A histidine sits on a strand of the target, at a site it shares with leucines, an isoleucine and a loop ending in lysines. The target is a predicted Fe-Mo cluster-binding protein of the NifX family from Lutibacter, possibly just one domain of it.

Target sequence: MELIVAITAQNRKEVFDHAGKCRNFLIYQLKDNKLVSKNLLELKKEETLHEFFHADQNVEEVKNPLLGVNILLTGGIGSGAIQKLGKFGVAAHIIEEKDPDLAIEKLLNGTLAAKKPAEHAESAGCNCSCGGGHHHH

The binder is a 64-residue minibinder whose placement on the target is initially uncertain.

Starting sequence: MFEEMKTRLGALIIQFDILIIYTRQMMRKYGKTPAGRYLLSRFQRDRGPSAELVDAVEAAEAAA

Structure prediction before any mutation:
Amino acid sequence: MELIVAITAQNRKEVFDHAGKCRNFLIYQLKDNKLVSKNLLELKKEETLHEFFHADQNVEEVKNPLLGVNILLTGGIGSGAIQKLGKFGVAAHIIEEKDPDLAIEKLLNGTLAAKKPAEHAESAGCNCSCGGGHHHH
Amino acid sequence: MFEEMKTRLGALIIQFDILIIYTRQMMRKYGKTPAGRYLLSRFQRDRGPSAELVDAVEAAEAAA
């Protein structure tokens, strides 16, 4: 059984907290409950989740490499984006683990836990601009 | 405490999605092999809703 997992990792090292703006993803290929490969995927600007979901979605067979993964793990994503990814068969989850390799190990041993979207405040999709979206504190 | 329950529930959510993904892969795999076609035909030949079993599985996966 094969599982393809993408993790938002803008700096290529740590789980990133803003899936909609993320361009760099670590792609893990798992088979028979074992890690097979780890690759870096850098999206084009128009392929980010924010741009892709706000672009023209008419009947276009837009090729987006993220739609080929089974699971997307990130430190932050809006519930609207989660639902849109679900329509394409991609299960998106928010996680606390900041080390992508540890997150995959926890997924493989069944201990990786999904978190709810931040405070149930649906930060209005992937850019989360309403009410202080991607802001620091 | 209650925090451990939340963590376990969060882990079950991911495991459930993985199970759904594997189930879909298994159904596609069996549907293309002779053994898979035989398995699916047994479910469809059981009385009552011969095709509805396949549709119900796909509907349940779409709802997940």

All structures and binding outcomes here come from computed models of the complex, with nothing measured. Each candidate edits the binder and is compared with the parent sequence, the best design up to that point.

## Candidate 1

Q: What happens with Gln15 to Tyr and Tyr22 to Val, both in the binder's first helix?

A: The candidate is predicted to bind more weakly and is dropped. One position gains an aromatic ring and the other loses one, but neither design docks reliably, so contacts cannot explain the decline.

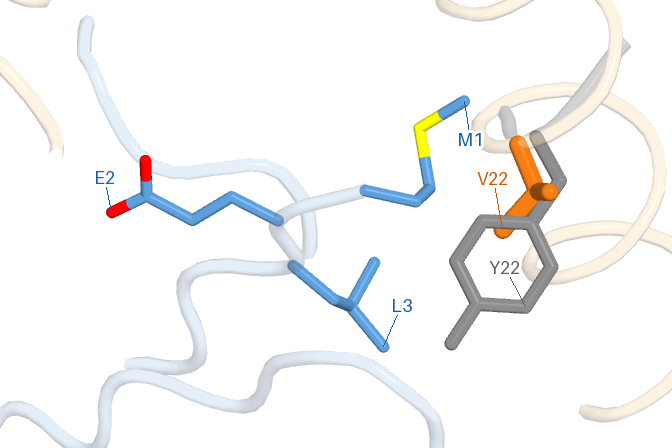
Tyr22 to Val beside target Met1, Glu2 and Leu3, with the old side chain gray, the new one orange and target residues blue. Here and below, any dashes link polar atoms that lie close in one sampled model; the text follows the consensus of the predictions, so the two can differ.

## Candidate 2

Q: How do Ile18 to Met and Ile21 to His fare in the same helix?

A: Predicted binding is weaker, so the parent sequence stays. Branched hydrocarbons give way to a flexible chain and a polar ring. Losing hydrophobic character may matter, though the docking remains too uncertain to tell.

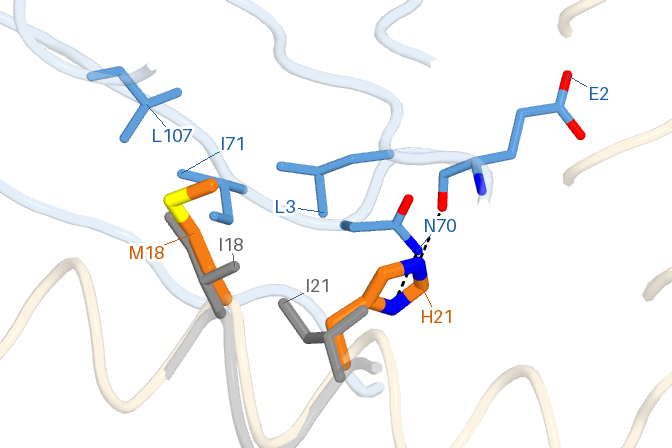
Ile21 to His and Ile18 to Met, with target Leu3, Asn70, Ile71 and Leu107.

## Candidate 3

Q: What about Thr7 to Asn with Ile21 to Val?

A: Predicted binding is about the same, and the edits are not kept. A definite placement does emerge: Val21, still branched and nonpolar, rests against target Leu3 and Asn70, while Asn7 grazes target Ala113.

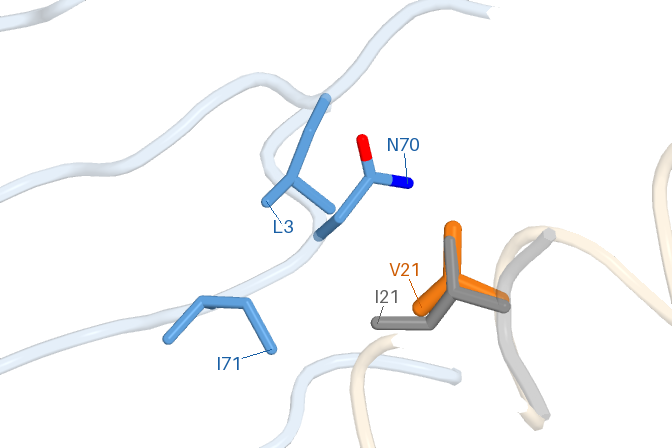
Ile21 to Val, with target Leu3, Asn70 and Ile71.

## Candidate 4

Q: What follows from Ala11 to Met and Gln25 to His in the first helix?

A: Binding is predicted to change little, and the parent sequence stands. Position 11 grows longer and position 25 trades an amide for a ring, but neither has an identifiable partner because the binder again fails to settle.

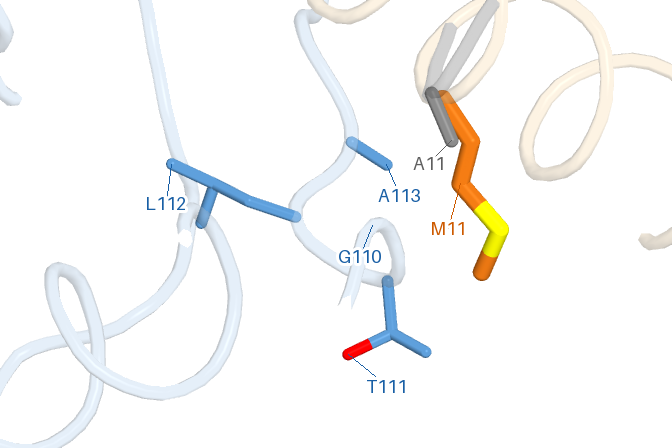
Ala11 to Met beside target Gly110 through Ala113.

## Candidate 5

Q: How does the binder take Ile13 to Tyr with Ile21 to Lys?

A: It is predicted to bind more weakly, and both edits are discarded. No trustworthy contacts are available. Lysine's charge might suit poorly the spot where valine met target Leu3, but Tyr13 could also be responsible.

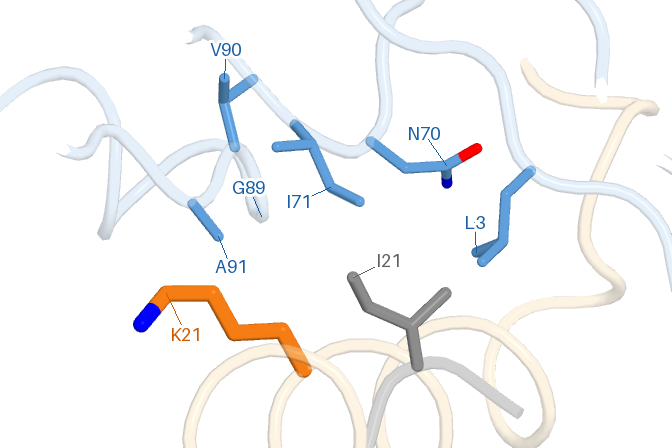
Ile21 to Lys, with target Leu3, Asn70, Ile71 and Ala91.

## Candidate 6

Q: What if neighbors change together, Ile13 to His and Ile14 to Tyr?

A: Weaker binding is predicted, leaving the parent sequence in place. Both new rings are more polar than isoleucine and differently shaped, but without a dependable docking the cause stays open.

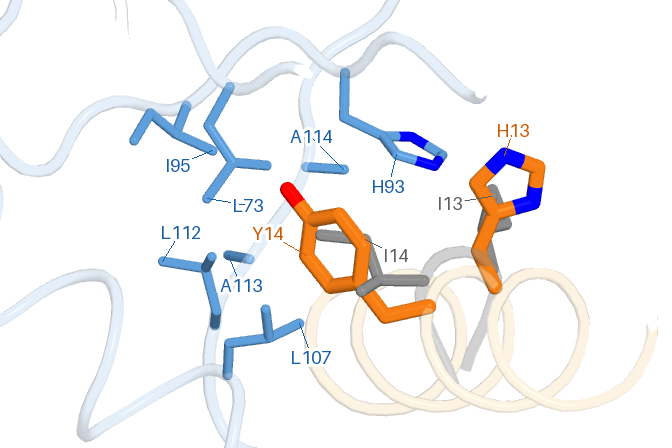
Ile14 to Tyr and Ile13 to His, with target His93, Leu107, Leu112 and Ala114.

## Candidate 7

Q: What comes of Ile14 to Met with Met26 to Arg, farther along the helix?

A: The candidate is predicted to bind about as tightly as the parent sequence and is set aside. Its placement is clearer, though. Met14 nestles among target Leu73, His93, Leu107, Leu112 and Ala114, a largely hydrophobic patch that plausibly suits a flexible nonpolar chain. Arg26 lies against target Met1.

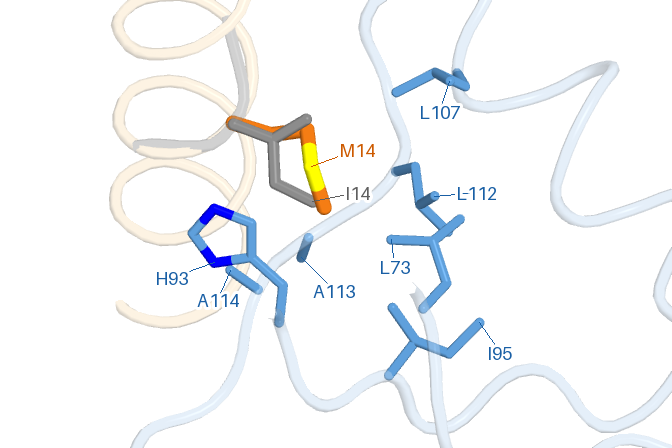
Ile14 to Met, with target Leu73, His93, Leu107, Leu112 and Ala114.

## Candidate 8

Q: How does Asp17 to His work out alongside Tyr22 to Val?

A: The pair is predicted to bind more weakly and goes no further. It removes a negative charge and a large ring from the first helix, with no reliable contacts to interpret. Val22 has now featured in two weaker candidates, though never alone.

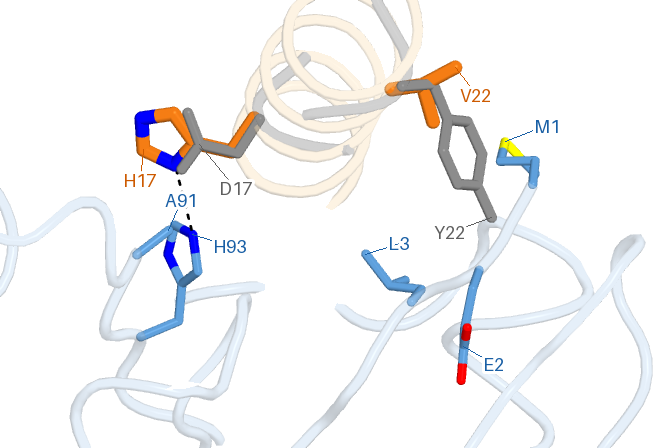
Asp17 to His and Tyr22 to Val, with target Met1, Leu3, Ala91 and His93.

## Candidate 9

Q: What results from Thr7 to Glu in the first helix and Lys32 to Pro in the binder's loop?

A: Predicted binding hardly moves, so neither edit is adopted. The binder finds a placement, but Glu7 sits near target Glu96, where like charges would be expected to repel. Pro32 makes no lasting contact with the target.

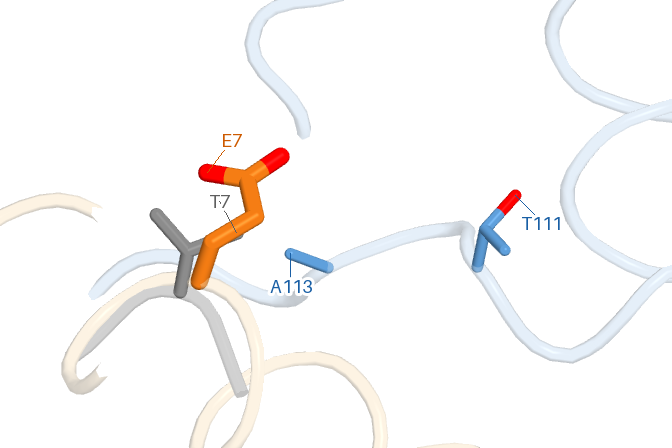
Thr7 to Glu, with target Thr111 and Ala113.

## Candidate 10

Q: What happens when the acid shifts along the helix, through Gln15 to Asp and Asp17 to His?

A: This candidate is predicted to bind more weakly and is rejected. Net charge is roughly preserved, hinting that the acid's location may matter. With docking uncertain and two edits at once, that is only a guess.

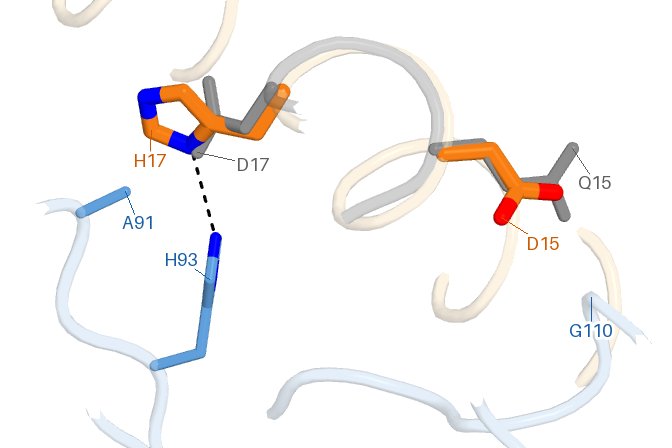
Asp17 to His and Gln15 to Asp, with target Ala91, His93 and Gly110.

## Candidate 11

Q: How do Phe16 to Tyr and Met27 to Ile fare in the first helix?

A: The candidate is predicted to bind more tightly and becomes the parent sequence. The binder now docks convincingly, with Ala11 against target Thr111 and Ile21 against target Leu3, Asn70 and Ile71. Neither new residue consistently touches the target, so the added hydroxyl or the branched side chain may act through the binder's own fold.

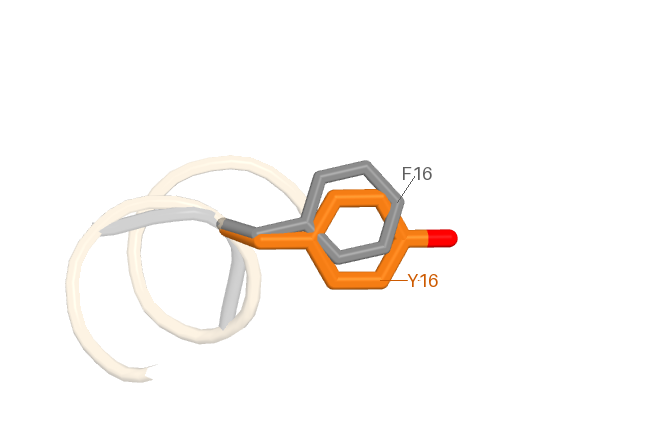
Phe16 to Tyr, with no target residue near enough to draw.

## Candidate 12

Q: What do Ala11 to Phe and Ile21 to Thr do to that interface?

A: The binder is predicted to bind far more weakly, and the edits are dropped. The docking becomes unreliable, taking with it the contacts of Ala11 and Ile21. A rigid ring may crowd target Thr111, although flexible methionine was neutral here in the starting design. Threonine may be too polar beside target Leu3 and Ile71, which would fit the earlier histidine, lysine and valine results.

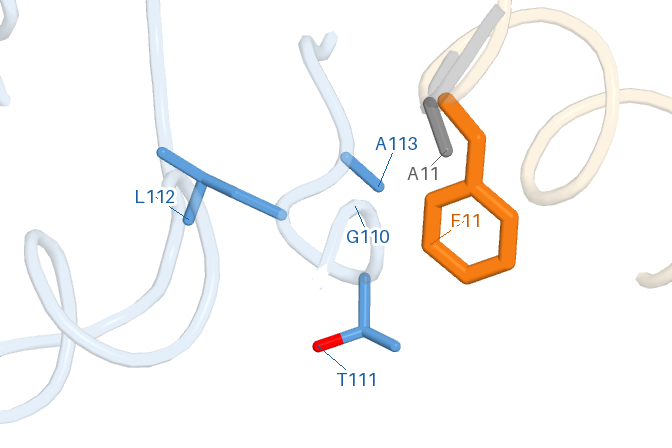
Ala11 to Phe beside target Gly110 through Ala113.

## Candidate 13

Q: What about Arg37 to Leu and Glu58 to Asp, in the binder's second helix?

A: Much tighter binding is predicted, and both edits are carried forward. Glu58 had no steady partner, whereas the shorter Asp58 forms a salt bridge with target Lys116, as binder Asp55 now does too. Meanwhile, binder Gln15 loses its backbone hydrogen bond and packing with target Gly110, and binder Ile18 leaves target Ile71.

The charge pairing may help, but Leu37 could contribute indirectly, even though position 37 has no regular target contact before or after.

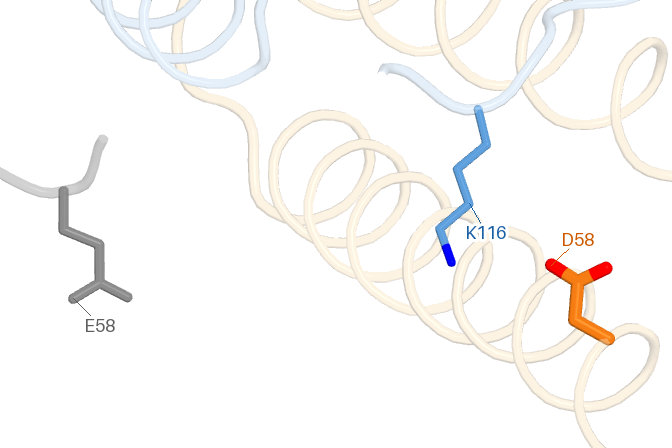
Glu58 to Asp beside target Lys116, with the old binder laid onto the new pose.

## Candidate 14

Q: What follows from Lys6 to Arg in the first helix and Pro49 to Ile in the second?

A: This pair is predicted to bind far more tightly, making it the new parent sequence. Contacts do not explain it, since neither position engages the target steadily in either design. Arginine keeps the positive charge, while replacing proline restores a backbone hydrogen bond donor and could steady the second helix. Their contributions cannot be separated.

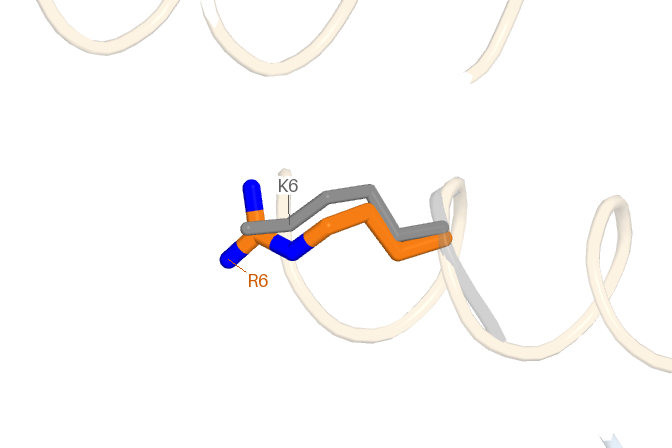
Lys6 to Arg, with no target residue within drawing range.

## Candidate 15

Q: How does the design respond to Ile14 to Ala with Asp55 to Asn?

A: It is predicted to bind much more weakly, so the parent sequence is retained. Ile14 pressed against target His93, Leu112, Ala113 and Ala114, but Ala14 only brushes target His93 and Leu107, probably leaving the patch underfilled. Neutral Asn55 replaces the salt bridge to target Lys116 with a hydrogen bond, and binder Thr7 gains contact with target Ala113. Either edit could account for the loss.

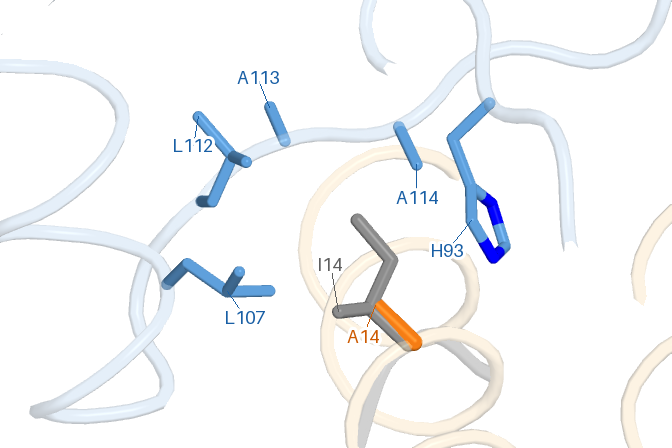
Ile14 to Ala, with target His93, Leu107, Leu112, Ala113 and Ala114.

## Candidate 16

Q: What comes of Ile13 to Val with Asp17 to Tyr?

A: Predicted binding is far weaker, and neither edit survives. Asp17 lay against target Ala91 and hydrogen-bonded to target His93, while Ile13 only skimmed target His93 and Ala114. The edited binder has no dependable placement. A ring may fit badly where a short acid met the histidine, consistent with both His17 candidates, although every replacement of Ile13 also came in a weaker design.

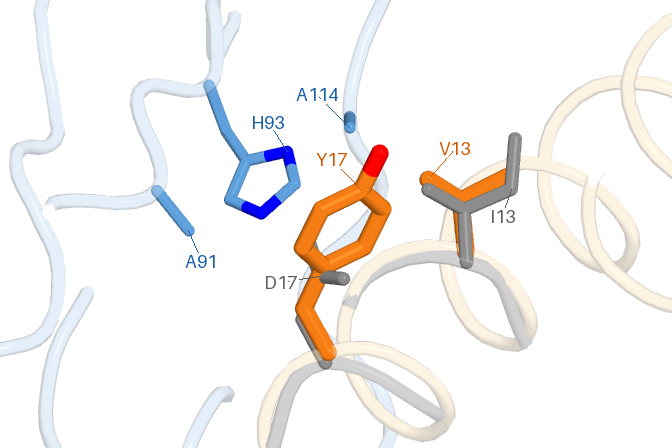
Asp17 to Tyr and Ile13 to Val, with target Ala91, His93 and Ala114.

## Candidate 17

Q: What happens with Glu52 to Arg and Asp55 to Ala in the second helix?

A: Binding is predicted to stay about level, and the parent sequence remains. Ala55 gives up the salt bridge to target Lys116, and position 52 has no steady partner with either charge. Binder Gln15 regains its hydrogen bond to the backbone of target Gly110, and binder Ile18 again meets target Ile71.

Unless these changes compensate, the Asp55 bridge looks dispensable. That points to Ile14 to Ala as the likelier cause of candidate 15's decline.

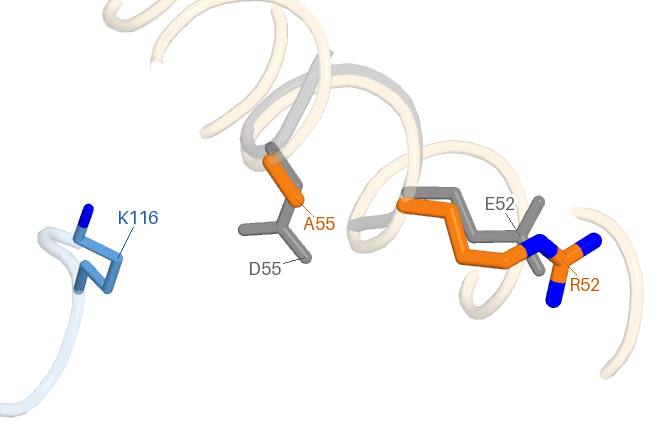
Asp55 to Ala and Glu52 to Arg, with target Lys116.

## What this target wants

The best design is candidate 14, predicted to bind far more tightly than the start, with a confidently modelled interface. It carries Lys6 to Arg, Phe16 to Tyr, Met27 to Ile, Arg37 to Leu, Pro49 to Ile and Glu58 to Asp.

Final sequence: MFEEMRTRLGALIIQYDILIIYTRQMIRKYGKTPAGLYLLSRFQRDRGISAELVDAVDAAEAAA

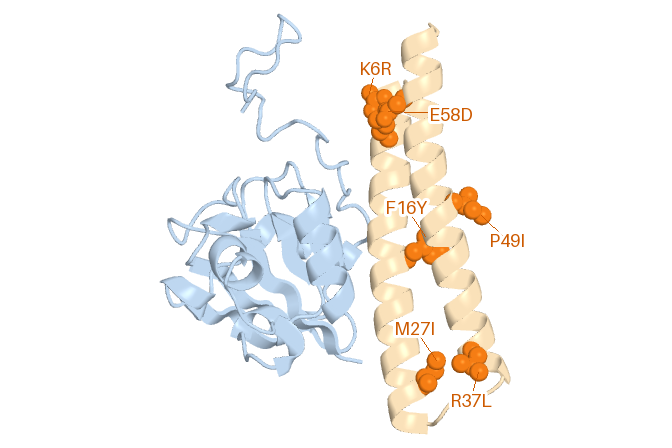
The final complex, with the target pale blue, the binder pale orange and side chains that differ from the start as orange spheres.

The predictions favor a nonpolar stripe along the binder's first helix: Ile14 against target His93 and Leu112 through Ala114, Ile18 against target Leu3 and Leu107, Ile21 against target Leu3, Asn70 and Ile71, and Tyr22 against target Met1. Small residues lie close to the target's loop, with binder Gly10 forming a backbone hydrogen bond to target Ala114 and binder Ala11 touching target Thr111 and Ala113.

Polar groups complete the modelled interface. Binder Asp17 hydrogen-bonds to target His93, and binder Gln25 to the backbone of target Glu2, while binder Gln15 rests on target Gly110. Binder Glu3 pairs with target Lys115, despite sitting near the like-charged target Glu96. From the second helix, Val54, Asp55 and Asp58 gather around target Lys116, though Asp55 appears replaceable.

Because all edits came in pairs, the cautions are inferences. The predictions disfavor alanine or tyrosine at binder position 14, rings at 17, polar or charged side chains at 21, valine at 22 and possibly phenylalanine at 11. They also favor attention to the binder's own fold, since five of the six retained edits make no steady contact with the target.